Mutating a nanobody against a Leptospira DUF4325 protein

The target is a DUF4325 domain-containing protein from Leptospira: MVLKLLDYVSNGSSAMEGNEIFEILLNLLETNENISISFKGLGAVSSSFVNSAFIRLLDKYSFNEIQKRIKFIDTLKIHNNLIKQRFQFETSTRLTNTKV

The starting nanobody, numbered sequentially like the target, is: EVQLVESGGGLVQPGGSLRLSCAASGVTFGLYDVGWFRQAPGKGREFVATHPVEFLGGRTNYADSVKGRFTISRDNAGNSVYLQMNSLRAEDTAVYYCLFGRGKLSSSLKKYDYWGQGTQVTVSS

Predicted complex (target, then binder):
Amino acid sequence: MVLKLLDYVSNGSSAMEGNEIFEILLNLLETNENISISFKGLGAVSSSFVNSAFIRLLDKYSFNEIQKRIKFIDTLKIHNNLIKQRFQFETSTRLTNTKV
Amino acid sequence: EVQLVESGGGLVQPGGSLRLSCAASGVTFGLYDVGWFRQAPGKGREFVATHPVEFLGGRTNYADSVKGRFTISRDNAGNSVYLQMNSLRAEDTAVYYCLFGRGKLSSSLKKYDYWGQGTQVTVSS
């Protein structure tokens, strides 16, 4: 299953676009074992977009599940670096900031 | 706290094989580029191989001196990285270290990268 981001977003510049992708991903993860998320045709995207679309998945899935079921494809280095940095920061923060 | 423990080293004849393992605790390996460096007696540390964060794509990289003979692999669920070493030669004799970086791993060692205690590989007839 391939989710092409440009089919749903203009440029990945806002949390609003990210929230739309998040809801689509939740539905797709219910019916698909694996999802590829294509960045084809996108330039730089914002951290707000990445946070609301992808980092937010940590609210429902462990990182182990996310890395097994989701692939980011057709990405530039800037996409990979941002996604990596946001996941690294957020998983470290959640491990040290237990809400109980 | 982060701990890296290498194992699988030993004494082997030229042309032999060894498989090195690195087990990590206190860190989620799947979020980092990981790799192997080695240090021969009287020499500086030398790059051997790197394996990228898998869910973002990327490629394994090898030093020219080990290409075709060594294979790096990882098991993110088991928080482990491996180095399969085939067709071993005397010049492969070294202490082998696994490492991961808080930043981008490169063919050169970074000051703030984490690494273990090392495992000795000796290739001798």
């Amino acid at each position: 299953m391939v989710l092409k981001l440009l089919d749903y977003v203009s440029n990945g510049s806002s949390a609003m676009e990210g929230n739309e992708i998040f809801e689509i991903l939740l539905n797709l993860l219910e019916t698909n074992e694996n999802i590829s998320i294509s960045f084809k045709g996108l330039g730089a995207v914002s951290s707000s977009f990445v946070n609301s679309a992808f980092i937010r998945l940590l609210d429902k899935y462990s990182f182990n599940e996310i890395q097994k079921r989701i692939k980011f494809i057709d990405t530039l280095k800037i996409h990979n670096n941002l996604i990596k940095q946001r996941f690294q920061f957020e998983t470290s923060t959640r491990l040290t900031n237990t809400k109980v | 706290e982060v701990q890296l423990v290498e194992s699988g080293g030993g004494l082997v004849q030229p042309g032999g094989s060894l498989r090195l393992s690195c087990a990590a605790s206190g860190v989620t390996f799947g979020l980092y580029d990981v790799g192997w460096f080695r240090q021969a007696p009287g020499k500086g540390r030398e790059f051997v191989a790197t394996h990228p964060v898998e869910f973002l794509g990327g490629r394994t990289n090898y030093a020219d001196s080990v290409k075709g003979r060594f294979t790096i692999s990882r098991d993110n669920a088991g928080n482990s990285v491996y180095l399969q070493m085939n067709s071993l030669r005397a010049e492969d004799t070294a202490v082998y270290y696994c490492l991961f970086g808080r930043g981008k791993l490169s063919s050169s060692l970074k000051k703030y990268d984490y690494w273990g205690q090392g495992t000795q590989v000796t290739v001798s007839s």

All structures and effects described here come from computation, and none has been measured in the laboratory.

The first step is L31M/V53P/G103E/L105P. In the nanobody's CDR1, Leu31 lies against target Phe63, Phe87, Gln88 and Thr91; in CDR2, Val53 meets target Lys84; the two CDR3 residues make no lasting contact. Predicted affinity increases, and this variant becomes the reference, the design that receives the next mutations. Met31 loses Phe87 but keeps the other contacts, including a backbone hydrogen bond to Gln88, and Pro53 still meets Lys84. The prolines may stiffen their loops, although the contacts do not explain the gain.

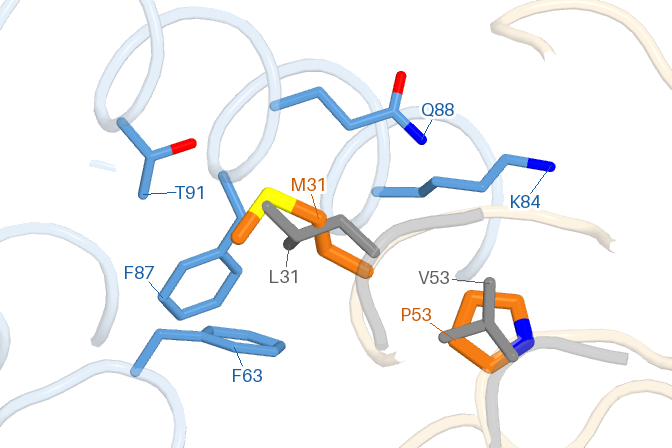
L31M and V53P near target Phe63, Lys84 and Gln88, with old side chains gray, new ones orange and target residues blue. In every panel, a dashed line is a polar contact in that particular model; the text counts only contacts that most of the models share.

Next comes L56Q/G57A in CDR2. Leu56 nestles among target Phe72, Asn80, Ile83 and Lys84, while Gly57 grazes Phe72, Thr75 and Asn80. The variant ranks far worse and is discarded. It cannot be placed reliably on the target, plausibly because a polar amide suits this largely hydrophobic site poorly, though the added methyl at 57 could also interfere.

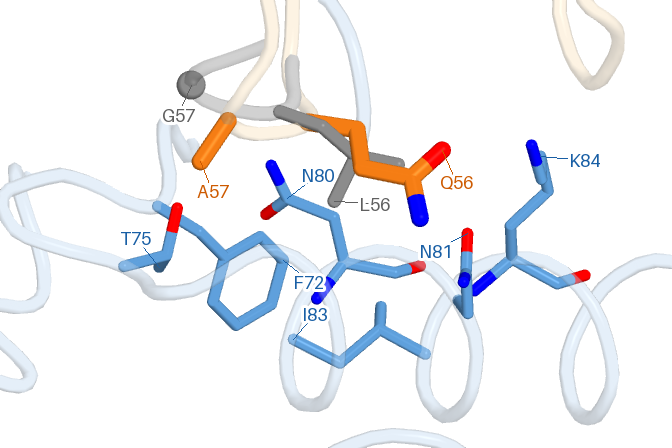
L56Q and G57A, overlaid on the reference pose, near target Phe72, Asn80 and Ile83.

P53S/G57A/G58L/R102G alters the proline beside target Lys84, two glycines near target Asn80 and an arginine that brushes target Gln88. By the model, the nanobody is much less likely to bind, and the reference stays. No dependable pose emerges. Glycine permits backbone angles that other residues disfavor, so replacing two in a row may reshape CDR2.

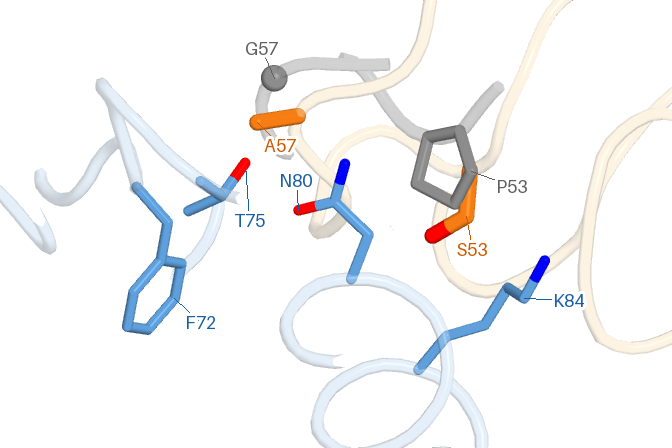
P53S and G57A, overlaid on the reference pose, near target Phe72, Asn80 and Lys84.

In G30S/D33Y/G58R/R102A, Asp33 is the main contact residue, forming a salt bridge with target Lys84. Gly30 skims target Phe63 and Gln67, and the other two are similarly peripheral. Predicted affinity decreases sharply, so the set is dropped. The binding geometry is uncertain, but tyrosine cannot replace the negative charge that complements the lysine, which is one likely cost.

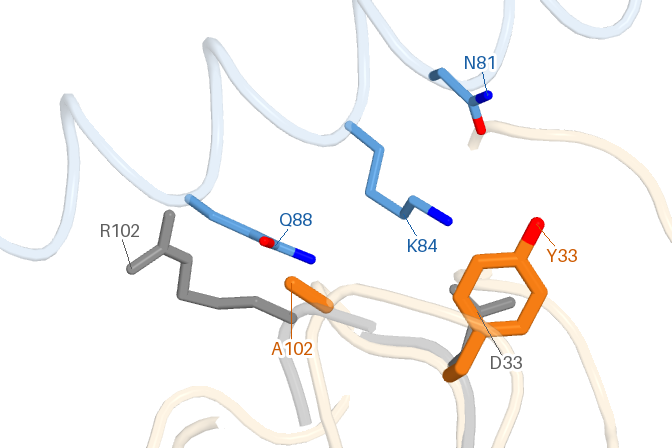
R102A and D33Y, overlaid on the reference pose, near target Asn81, Lys84 and Gln88.

M31V/Y32P/D33N changes three consecutive CDR1 residues: Met31 on target Phe63, Gln88 and Thr91, Tyr32 on Gln88, and Asp33 on Lys84. This is predicted to destabilize the complex greatly and is not kept. With no trustworthy pose, several explanations remain open: valine has less reach, proline constrains the backbone, and asparagine lacks the charge for a salt bridge.

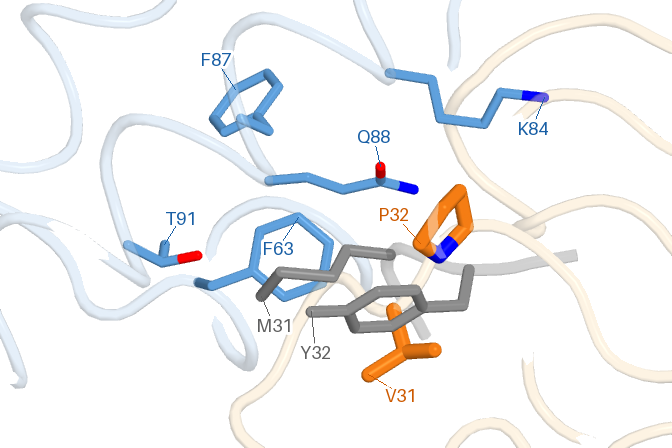
M31V and Y32P, overlaid on the reference pose, near target Phe63, Gln88 and Thr91.

The following step, M31L/F55I/G101K, restores the original leucine and changes the noncontacting Gly101. It also replaces Phe55, which rests against target Phe63, Gln67, Phe72 and Phe87 and shares a backbone hydrogen bond with Phe72. The result ranks far worse and is set aside. Its placement is unreliable. Since Leu31 was accommodated at the start, suspicion falls on the buried ring's removal or the new lysine; isoleucine probably fits poorly among three phenylalanines.

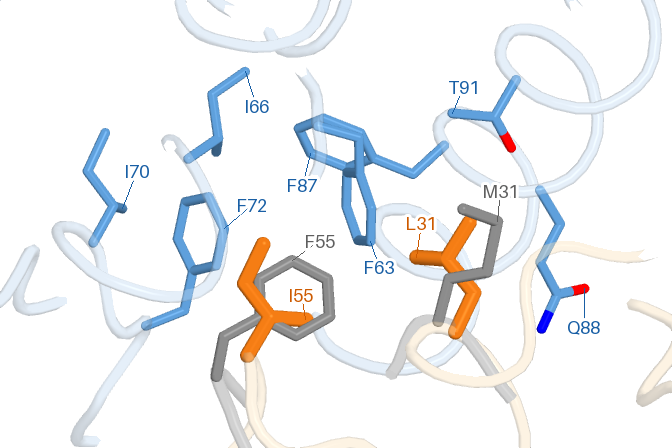
F55I and M31L near target Phe63, Phe72 and Phe87.

T28W/G30Y puts aromatic rings in place of Thr28, which contacts target Phe63, and Gly30, which lies just within reach of Phe63 and Gln67. Binding becomes much less likely in the model, leaving the reference unchanged. No convincing complex forms, suggesting too little room for both rings.

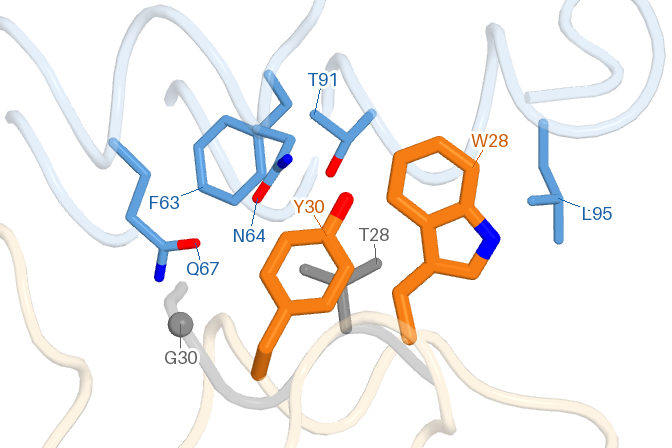
T28W and G30Y near target Phe63, Asn64 and Gln67.

T28I/Y32L/E54T/G58Y involves the contacts of Thr28 with target Phe63 and Tyr32 with Gln88, along with the faint ones of Glu54 with Lys71 and Gly58 with Asn80. A large decrease in predicted affinity rules the set out. The pose is undetermined; losing the ring at 32 or crowding position 58 could be responsible, but the four effects cannot be separated.

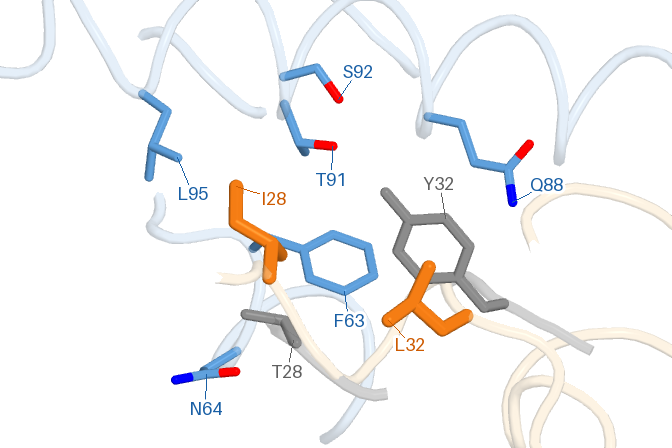
T28I and Y32L near target Phe63, Gln88 and Thr91.

Y32V/D33G/F55Y/R102Y changes both residues touching target Gln88 in this set, Tyr32 and Arg102, as well as the Lys84 partner Asp33 and the phenylalanine in the aromatic cluster. The complex is predicted to be strongly destabilized, and none is retained. The model finds no firm arrangement. The salt bridge is necessarily gone, and a hydroxyl at 55 may be hard to satisfy in nonpolar surroundings.

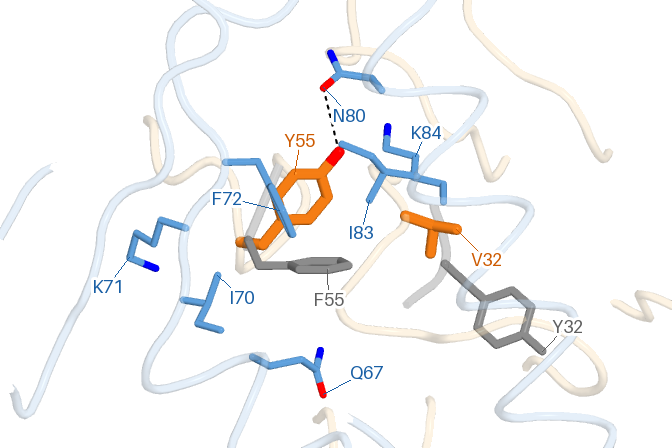
F55Y and Y32V with target residues including Gln67, Phe72 and Ile83.

G30S/M31T acts on the glycine near target Gln67 and the methionine spanning target Phe63, Gln88 and Thr91. This pair ranks far below the reference and is rejected. Its pose is also doubtful. Short, polar threonine probably cannot cover the surface that leucine or methionine does, though serine may contribute.

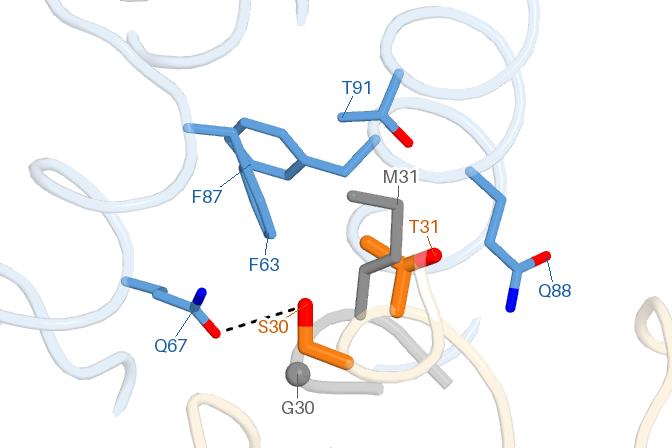
M31T and G30S near target Phe63, Gln67 and Gln88.

G30R/M31R/L56V/G57P changes those same CDR1 positions together with Leu56 and Gly57, which face target Phe72 and Asn80. Predicted affinity falls steeply, and the reference stands. No reliable structure is obtained. Arginine brings charge to a partly aromatic surface, while valine and proline may underfill and distort the CDR2 contact.

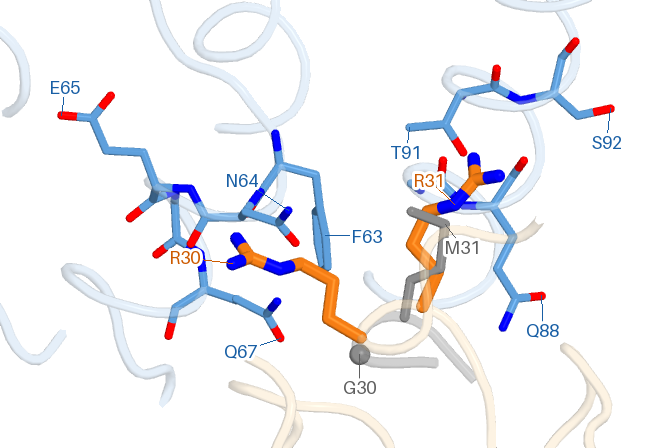
M31R and G30R, overlaid on the reference pose, near target Phe63, Gln67 and Gln88.

In P52E/R102P/S107G, only Arg102 touches the target, lightly, at Gln88. The variant ranks better and becomes the reference. Pro102 retains that light contact, Glu52 just reaches target Asn80, and the nanobody's Leu56 gains a backbone hydrogen bond to Asn80. A small adjustment of CDR2 may explain the gain. Arg102, replaced in three rejected variants, is evidently dispensable here.

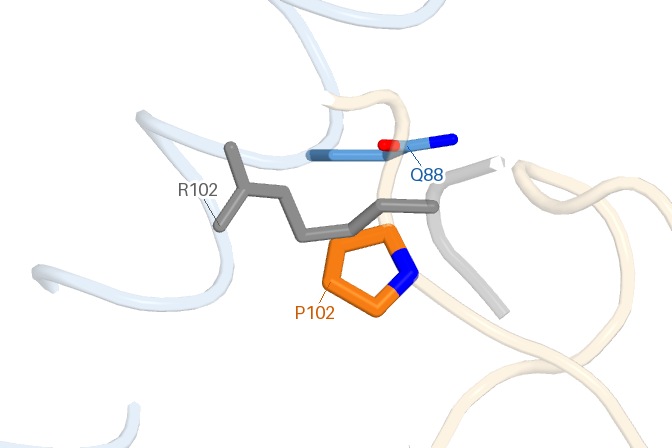
R102P beside target Gln88.

G26F/G30S/P53V replaces the noncontacting Gly26, the glycine near target Phe63 and Gln67, and the proline on target Lys84. The model makes binding much less likely, so these are not adopted. Ser30 forms a hydrogen bond to Gln67 and Val53 still meets Lys84, but the nanobody's Thr28 loses its packing with Phe63, and its framework Asn76 with Gln67. CDR1 may have shifted at a cost that one new hydrogen bond cannot repay.

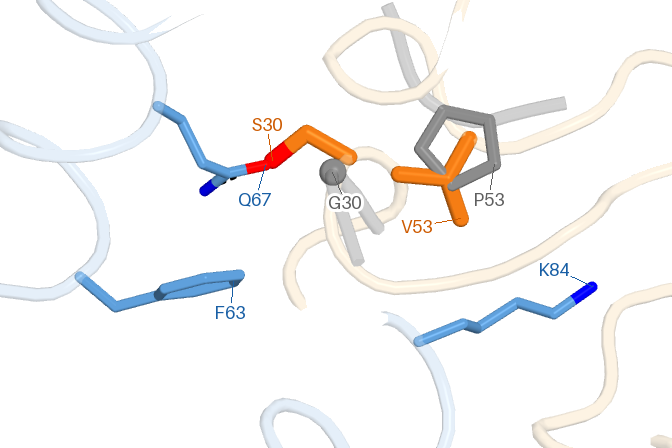
G30S and P53V near target Phe63, Gln67 and Lys84.

G101T/Y112I changes two CDR3 residues with no persistent target contact. It is predicted to stabilize the complex, and both mutations are carried forward. Neither new residue engages the target, but the nanobody's Glu103, introduced in the first step, now lies against target Lys84. The effect is probably indirect, through the shape of the loop.

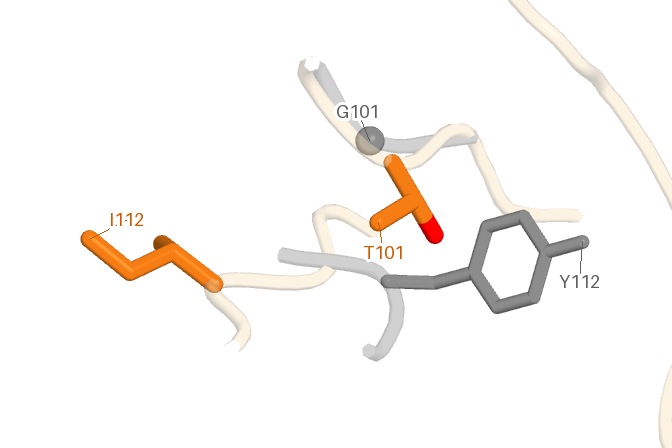
G101T and Y112I, with no target residue close enough to be drawn.

Y32D/K104Y/P105L replaces the tyrosine on target Gln88 and two CDR3 residues that graze target Gln85. Predicted affinity decreases greatly, and the reference is retained. Asp32 hydrogen-bonds to Gln88, and Tyr104 lies against target Gln85, Gln88 and Phe89, while Leu105 makes no lasting contact. Meanwhile the nanobody's Thr28, Met31 and Asp33 lose packing with target Phe63, Thr91 and Lys84, respectively. The new contacts seem to come at the expense of seating CDR1.

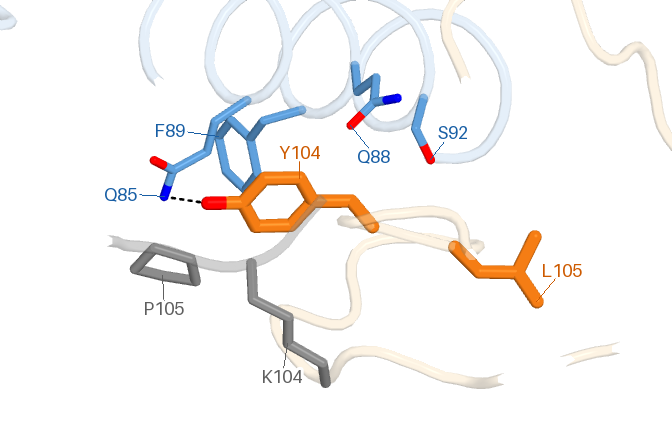
K104Y and P105L near target Gln85, Gln88 and Phe89, with the old binder overlaid on the new pose.

T28I/L109G/K111S/D113E combines a mutation at the contact with target Phe63 and three at CDR3 positions that do not engage the target. The nanobody is more likely to bind, by the model, and this becomes the reference. Ile28 still meets Phe63, and the other three remain out of contact. Replacing a hydroxyl with hydrocarbon should suit the ring, although T28I also appeared in a rejected set and cannot be credited alone.

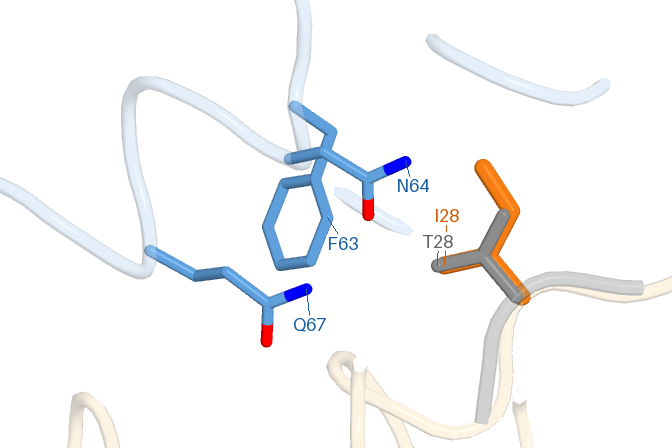
T28I near target Phe63, Asn64 and Gln67.

G30N/Y32V/E54Q/L56F alters light contacts with target Phe63, Gln67 and Lys71, the tyrosine on Gln88, and the leucine beside Phe72 and Ile83. It ranks much worse and is abandoned. No clear pose results. Phenylalanine may be too bulky for the leucine's site, and valine supplies much less surface than tyrosine.

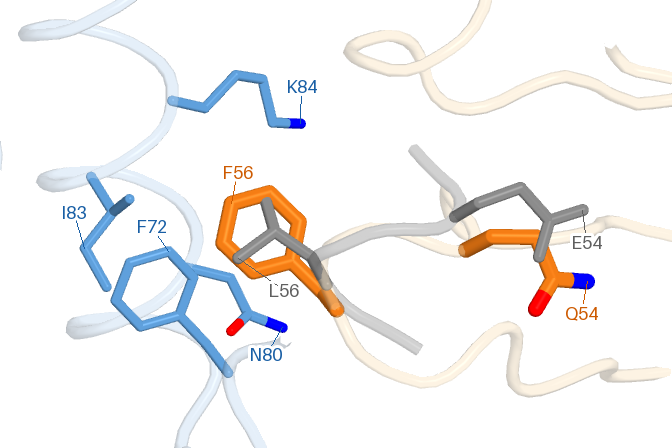
L56F and E54Q near target Phe72, Asn80, Ile83 and Lys84.

I28S/L56M changes the isoleucine on target Phe63 and the leucine among target Phe72, Asn80, Ile83 and Lys84. Marked destabilization is predicted, so neither is kept. Met56 reaches the same four residues, but Ser28 only brushes Phe63, and the nanobody's Phe55 loses contact with Ile83. Both hydrophobic contacts appear to loosen, showing that unchanged neighbors need not mean an equally good fit.

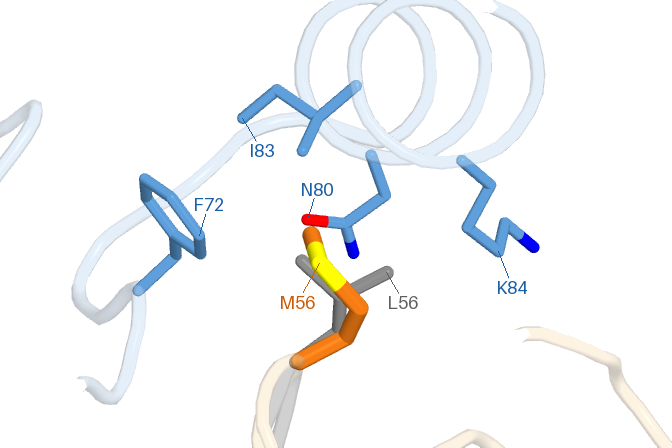
L56M near target Phe72, Asn80, Ile83 and Lys84.

The best design is therefore the reference produced by T28I/L109G/K111S/D113E, which also carries L31M/V53P/G103E/L105P, P52E/R102P/S107G and G101T/Y112I. It ranks far better than the starting nanobody, and its interface is predicted with confidence: EVQLVESGGGLVQPGGSLRLSCAASGVIFGMYDVGWFRQAPGKGREFVATHEPEFLGGRTNYADSVKGRFTISRDNAGNSVYLQMNSLRAEDTAVYYCLFTPEKPSGSGKSIEYWGQGTQVTVSS

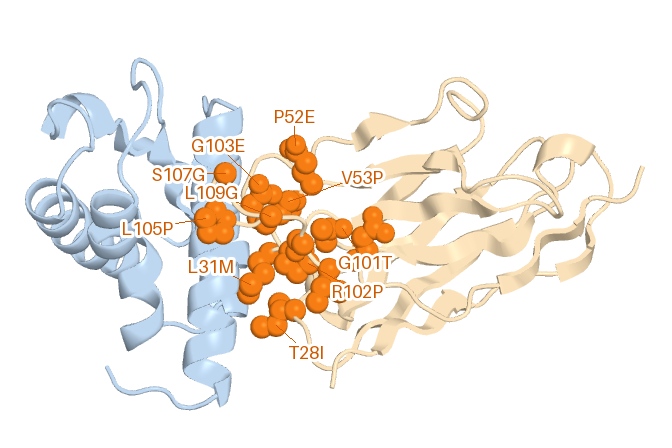
The final complex, with the target pale blue, the nanobody pale orange and side chains that differ from the start as orange spheres.

The predictions favor a binder that covers the target's hydrophobic patch with closely fitting side chains. Phe55 lies among target Phe63, Phe72, Ile83 and Phe87 and bonds to the Phe72 backbone, with Leu56 beside it. Position 28 appears to suit a medium-sized nonpolar residue against Phe63, and position 31 a longer one, methionine or leucine, with its backbone bonded to Gln88. Around this core, target Lys84 pairs with two acidic side chains, Asp33 and Glu103, the latter also reaching target Asn81, Gln85 and Gln88. Tyr32 covers Gln88, Pro53 meets Lys84, Pro105 meets Gln85, and framework Asn76 hydrogen-bonds to target Gln67.

The predictions disfavor replacing Tyr32, Asp33, Phe55 or Leu56, adding side chains at glycines 30, 57 and 58, and trading established packing for new peripheral contacts. Because every step combines mutations, these preferences are inferences. The room for predicted improvement lies mostly around the core, especially in CDR3, where residues that never touch the target may help position those that do.